A binder for this site faces a mixed chemical problem: it has to cover nonpolar side chains on a sheet and a neighbouring helix while accommodating the charged residues, many of them acidic, that lie among them. The target is the NUDIX family ADP-ribose pyrophosphatase YjhB from Thermoactinomycetaceae.

Target sequence: MKDRGSVILIRGNRVALIKRVRDGMTFYVIPGGRIKEGESPEDATIREAFEELGVTIAIKERVAIIEFNGGLQYYFLGEITGGTFGTGQGKEFTQLDRKRGTFETVWMEIKDLADHDVRPREIADLLLTGSVK

Starting minibinder, 79 residues: RRLTQEERDRARAQSLAVPGRAIAELARRGAGPDRERLRRRALRLREQVLAFPASDDPEVKRNLEIGRRNLDEAIRRLQ

The predicted pose of the binder on its target:
Amino acid sequence: MKDRGSVILIRGNRVALIKRVRDGMTFYVIPGGRIKEGESPEDATIREAFEELGVTIAIKERVAIIEFNGGLQYYFLGEITGGTFGTGQGKEFTQLDRKRGTFETVWMEIKDLADHDVRPREIADLLLTGSVK
Amino acid sequence: RRLTQEERDRARAQSLAVPGRAIAELARRGAGPDRERLRRRALRLREQVLAFPASDDPEVKRNLEIGRRNLDEAIRRLQ
Repeated sequence: MKDRGSVILIRGNRVALIKRVRDGMTFYVIPGGRIKEGESPEDATIREAFEELGVTIAIKERVAIIEFNGGLQYYFLGEITGGTFGTGQGKEFTQLDRKRGTFETVWMEIKDLADHDVRPREIADLLLTGSVK
Repeated sequence: RRLTQEERDRARAQSLAVPGRAIAELARRGAGPDRERLRRRALRLREQVLAFPASDDPEVKRNLEIGRRNLDEAIRRLQ
């Protein structure tokens, strides 16, 4: 299944991202992952937030749906309700994969999204408008 | 659960409207060094709006209209 759920977490003027460095290239992605069979987009997003970021969240609203590579990518505005940011326990954080490069959670100033390779660009541009709070 | 075709069509239409709105807002603020990037994206997205299959779904129609209006505005400002 190619569908994915991703969470926008905002604290002050910053948004939570996953920093990736692969083949000498640095880029940033909105945290999230594949929706499993029988799983709602919301539940997948909550599960992935814990796996990737180490936090529990409440979904506030669906901000966008974007079609990519034959699948749907759901973007939800969320709120952290517990856990400790940066303590994700997914395989990407506990098993190094040379093909995938490095994996680091970060808080980036929203104004700085214009200066970095943030994916998907559609969401970065939306955040830069200030319309997602 | 598996999305219906109706749900997928709605999602596709929204995927054009969301970036159209963002680009239009950034264009209104003065795109600066991003002018050409945003103009190319707006042109490509407009092509996808215009090529979108005909639909009787009111939500699809509304998102396509919102996308078209914002993209036309953005392209005009970014020329």

All structures here are predicted, and every binding outcome is computed from their interfaces rather than measured. Each design is made from, and compared with, the best one so far, called the parent.

## Design 1

Does S15Y represent an improvement in binding to the target? No, it is a predicted regression. Ser15, on the binder's first helix, rests against the target's Ile66. With tyrosine there, the binder cannot be placed reliably, perhaps because the ring needs more room than the sheet allows.

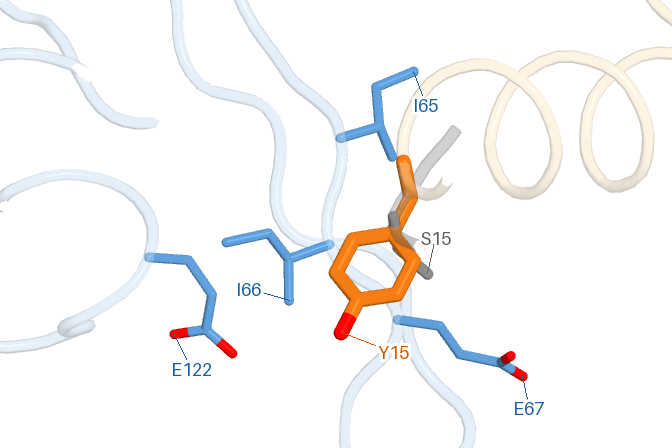
S15Y, with the old side chain gray, the new one orange, and target Ile65, Ile66, Glu67 and Glu122 blue. Only one of the repeated predictions is pictured each time, with dashes for its possible hydrogen bonds; the discussion ignores those that don't recur across predictions.

## Design 2

Does P19M outperform the parent at binding? No, they are predicted to perform alike, so the parent stays. Pro19, in the first helix, touches the target's Glu122, and methionine also reaches Ile66. The binder shifts, bringing its Ser15 against target Ala64 but costing its Arg29 the hydrogen bonds to the target backbone at Leu128 and Thr129. Gains and losses may cancel.

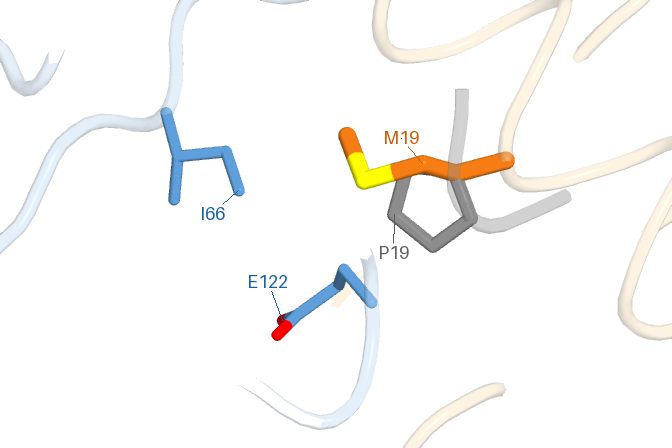
P19M beside target Ile66 and Glu122.

## Design 3

Do S15I and R41H make the binder bind better? No, it is predicted to bind far worse. In the parent, Ser15 meets target Ile66, while Arg41, on the second helix, lies against target Glu122 and forms a salt bridge with Asp125. No dependable pose emerges, and either crowding by isoleucine or loss of the charge pair could be responsible.

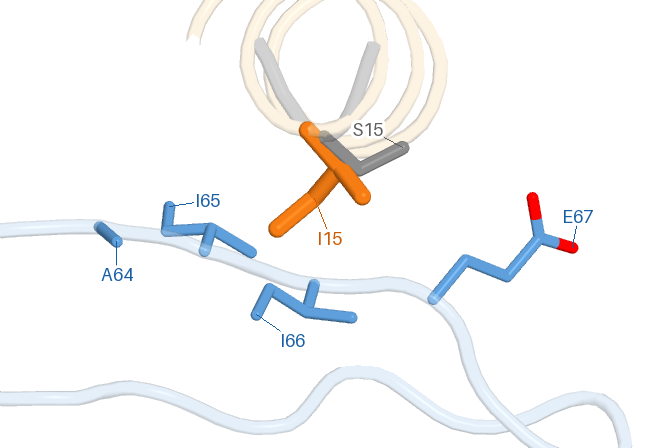
S15I laid onto the parent's pose, with target Ala64, Ile65, Ile66 and Glu67.

## Design 4

What is the impact of L26F and R29L on binding strength? Predicted strength decreases sharply. Late in the first helix, Leu26 contacts target Asp125, and Arg29 hydrogen-bonds to the backbone of target Leu128 and Thr129. A leucine side chain cannot make those bonds, and phenylalanine may be too bulky, but the new complex is too uncertain to tell.

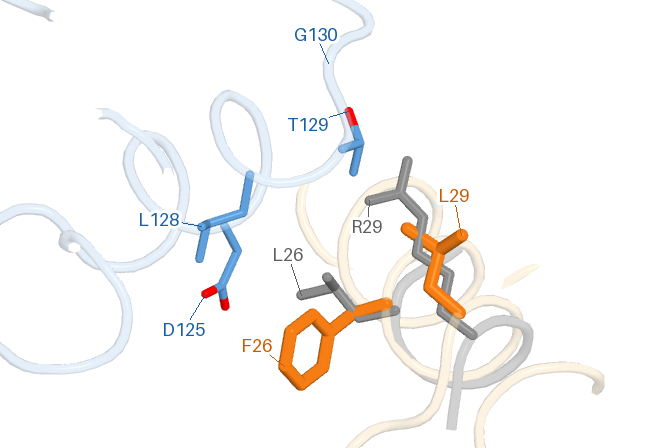
L26F and R29L laid onto the parent's pose, near target Asp125, Leu128 and Thr129.

## Design 5

Is S15K with D34R an improvement? No, it is a large predicted regression, with no clear binding position. A long, charged lysine may fit poorly where serine meets the target's nonpolar Ile66. Asp34, in a binder loop, only grazes target Ala114, and this pairing cannot show what arginine does there by itself.

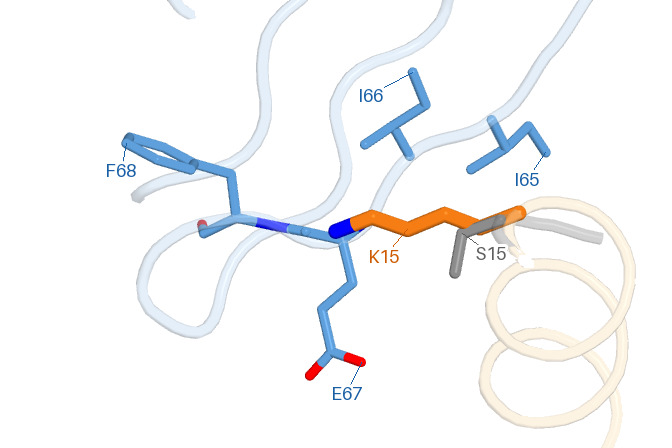
S15K laid onto the parent's pose, with target Ile65, Ile66, Glu67 and Phe68.

## Design 6

Does R41I outperform the parent? No, it underperforms by a wide margin in the prediction. Isoleucine cannot keep arginine's salt bridge to target Asp125, and the binder finds no convincing pose. The lost charge may matter in this parent, or isoleucine, which branches close to the backbone, may be an awkward shape here.

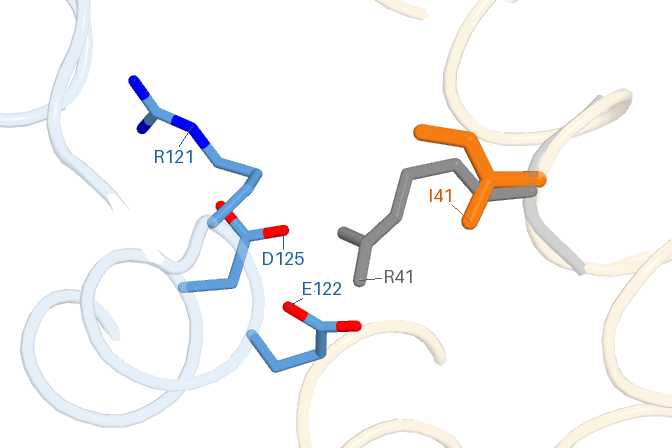
R41I laid onto the parent's pose, beside target Arg121, Glu122 and Asp125.

## Design 7

Do L3G and A11W make the binder bind better? No, it is expected to bind worse. The binder's Leu3, in the opening loop, only brushes target Leu72 and Tyr74, whereas Ala11, in the first helix, sits against target Ile65 and Leu72. The new pose is uncertain. Tryptophan may overfill that space, and glycine may loosen the loop.

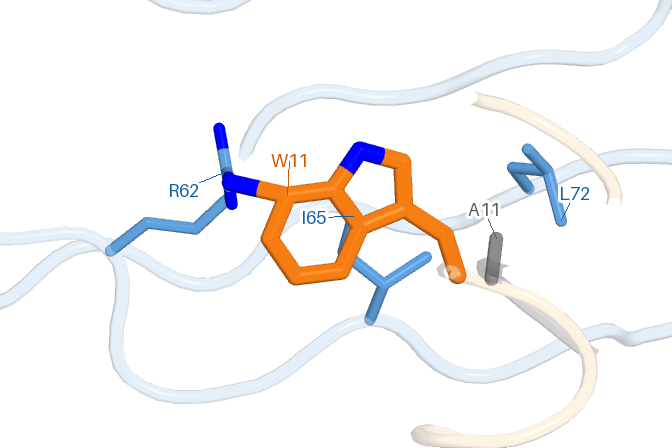
A11W with target Arg62, Ile65 and Leu72.

## Design 8

How does R12L affect binding strength? Predicted strength decreases. Arg12, on the first helix, lies along the target's Glu67 and forms a salt bridge with it. Leucine offers that carboxylate no partner, which may explain why the binder no longer docks convincingly.

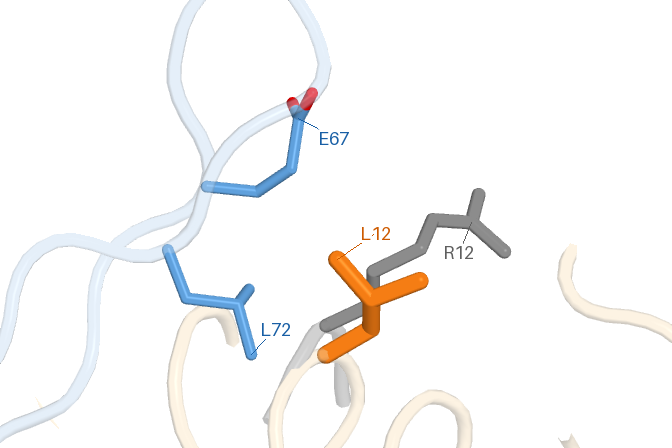
R12L beside target Glu67 and Leu72.

## Design 9

Do A11F and R12Y represent an improvement? No, a predicted regression. Aromatic rings replace both the small alanine facing target Ile65 and Leu72 and the arginine paired with target Glu67. With no trustworthy pose, excess bulk and lost charge both remain plausible causes.

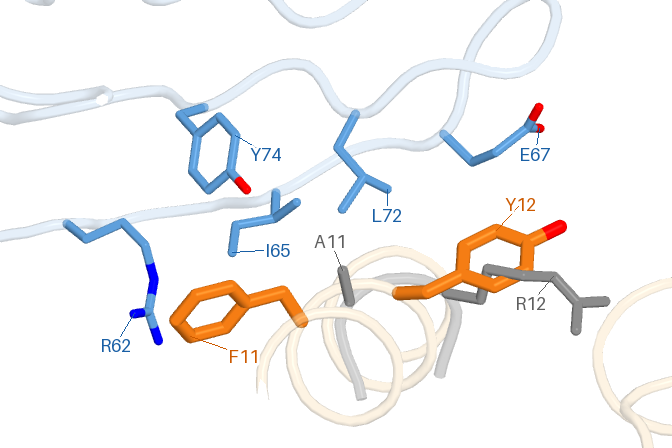
A11F and R12Y among target Arg62, Ile65, Glu67, Leu72 and Tyr74.

## Design 10

Does P19L with D34N outperform the parent? Yes, it is predicted to outperform, and it becomes the new parent. Leu19 keeps proline's contact with target Glu122 and adds Ile66, and the binder shifts so that its Ser15 meets target Ala64. Asn34, like the aspartate before it, hardly reaches target Ala114.

Leucine suits both a helix and a nonpolar neighbour. Methionine makes similar contacts without a gain, but here the binder's Arg29 keeps its hydrogen bonds. That may be the difference, although neither mutation is tested alone.

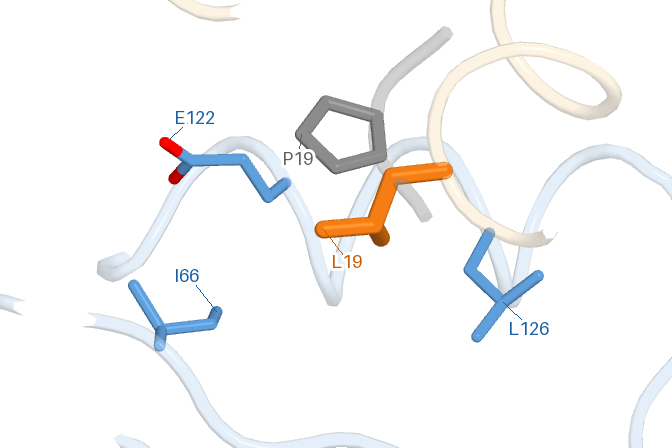
P19L with target Ile66, Glu122 and Leu126.

## Design 11

Do R1D and L19A make the binder bind better? No, modelled binding is worse. At the binder's tip, Arg1 skims target Ser40, while Asp1 sits near the like charge of target Glu37. Ala19 loses target Ile66 and scarcely reaches Glu122, and binder Ser15 leaves target Ala64. Repulsion and thinner packing could both contribute.

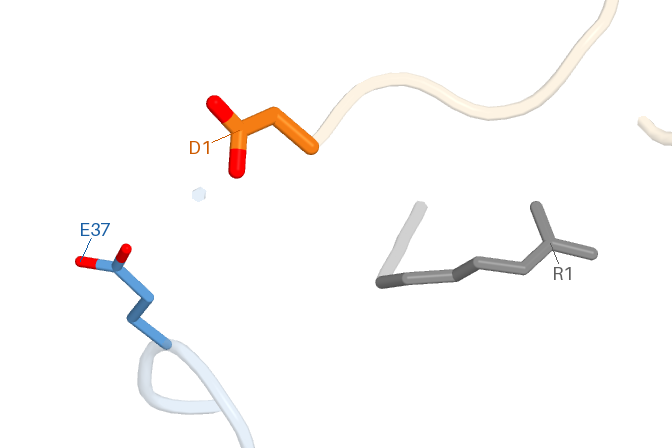
R1D near target Glu37, with the parent laid onto the new pose.

## Design 12

What is the impact of N34R on binding strength? Predicted strength increases greatly, and the mutation is carried forward. Where asparagine makes only glancing contact with target Ala114, arginine lies against it, hydrogen-bonds to its backbone and forms a salt bridge with Asp115. Its length and charge appear to give the loop an anchor. Meanwhile, the binder's Arg41 loses its packing against target Glu122 and replaces binder Arg37 as the like charge near target Arg121.

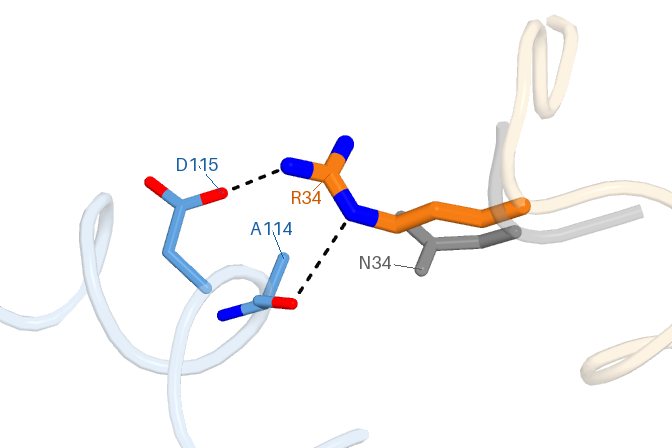
N34R beside target Ala114 and Asp115.

## Design 13

Does R41L represent an improvement? Yes, a large predicted improvement, and this design becomes the parent. Arg41 pairs with target Asp125 but also sits close to the positive Arg121. Leucine gives up the salt bridge and nestles against target Arg121, Glu122 and Asp125, probably using their nonpolar carbons. The binder's Arg37 gains a hydrogen bond to the backbone of target Ala114 and leans on Arg121 despite their like charges, while binder Leu19 loses target Ile66.

The contrast with R41I may reflect leucine's better fit in a helix, or an Arg34 anchor that makes the old salt bridge dispensable. The parents differ, so shape and context cannot be separated.

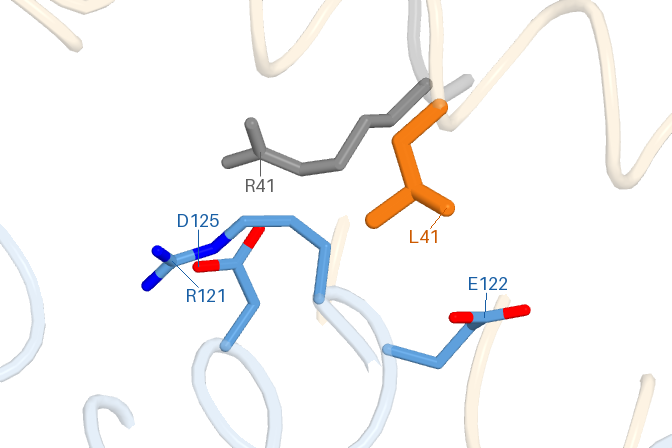
R41L with target Arg121, Glu122 and Asp125.

## Design 14

Does R34N with Q48A outperform the parent? No, it is predicted to underperform. Asn34 loses the hydrogen bond to target Ala114 and the salt bridge to Asp115, while Ala48, on the second helix, gives up only a faint contact with target Glu67. Given design 12, the lost anchor is the likelier cause, and a new salt bridge from binder Arg37 to target Asp125 does not make up the difference.

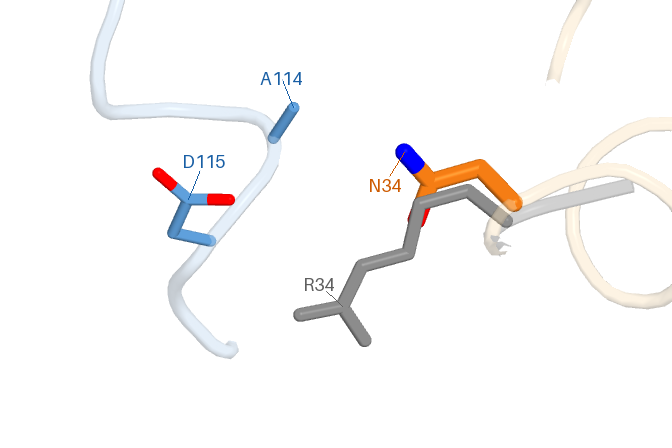
R34N beside target Ala114 and Asp115.

## Design 15

Does L3I make the binder bind better? No, it is predicted to bind worse. Leu3 lightly touches target Arg62, Ile65 and Tyr74, isoleucine brushes only Tyr74, and binder Arg37 gains a salt bridge to target Asp125. These contacts do not clearly explain the decline.

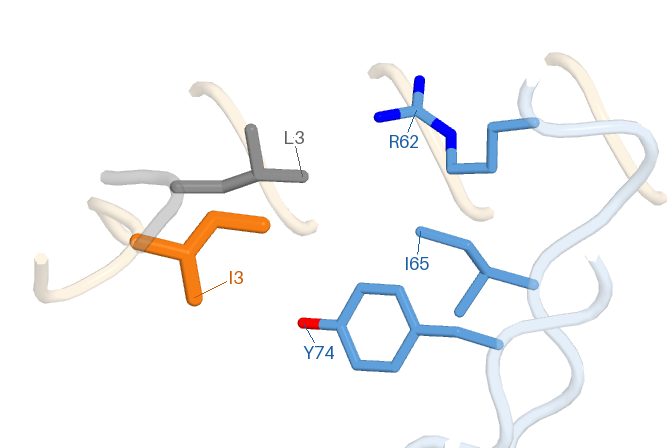
L3I with target Arg62, Ile65 and Tyr74.

## Design 16

How do R44G and L45P affect binding strength? Computed strength falls steeply, and no reliable pose remains. On the parent's second helix, Arg44 forms a salt bridge with target Glu122, and Leu45 presses against the same residue. Glycine and proline remove those side chains and both tend to destabilize helices, so the fold itself may suffer.

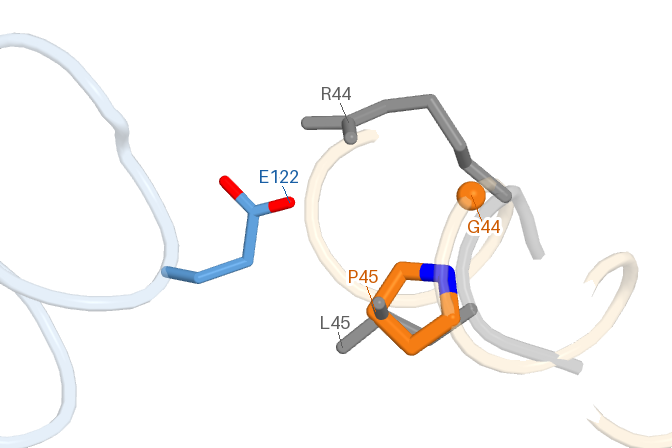
R44G and L45P laid onto the parent's pose, beside target Glu122.

## Design 17

Is E25Q with L26V an improvement? No, it is a large predicted regression that leaves the binder's placement in doubt. On the first helix, Glu25 just reaches target Thr129, while Leu26 spans target Asp125, Leu128 and Thr129. The shorter valine may fail to cover that patch, though removing the neighbouring charge could also matter.

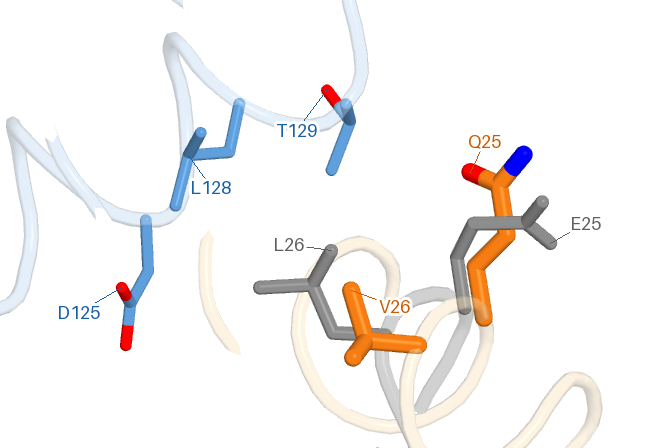
E25Q and L26V laid onto the parent's pose, with target Asp125, Leu128 and Thr129.

## What does this target want from a binder?

The best is design 13, which carries P19L, D34R and R41L relative to the start and is predicted to bind far better, with a confidently modelled interface.

Its sequence: RRLTQEERDRARAQSLAVLGRAIAELARRGAGPRRERLRRLALRLREQVLAFPASDDPEVKRNLEIGRRNLDEAIRRLQ

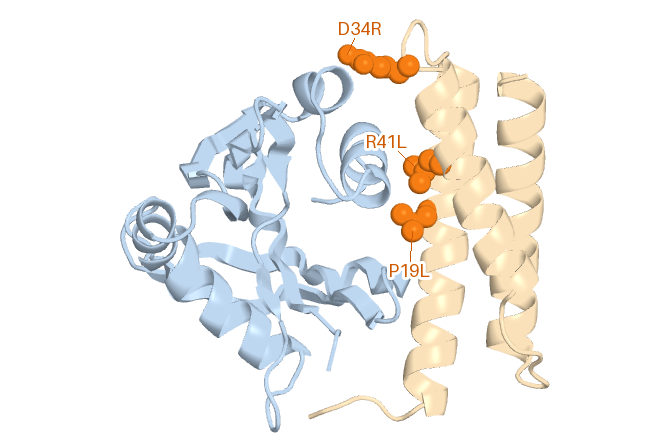
The whole final complex, with the target pale blue, the binder pale orange and the side chains that differ from the start as orange spheres.

The predictions favor a first helix with small side chains, Ala11 and Ser15, against the target strand around Ala64 and Ile65. Further along, the binder's nonpolar Val18, Leu19 and Ala22 cover target Leu126, and its Leu26 lies across target Asp125, Leu128 and Thr129. On the second helix, leucine is favored at position 41, at least with Leu19 and Arg34 present.

Around this core, they favor arginines with specific target partners: Arg12 with Glu67, Arg34 with Asp115 and the Ala114 backbone, Arg44 with Glu122, and Arg29 with the backbone of Leu128 and Thr129. Of these, only positions 12 and 34 are tested by single mutations.

They disfavor tyrosine at binder position 15, leucine at 12, isoleucine at 3 and, in the starting design, isoleucine at 41. Paired mutations suggest, less firmly, avoiding other large side chains at 11 and 15, shorter ones at 19 and 26, and glycine or proline in the second helix.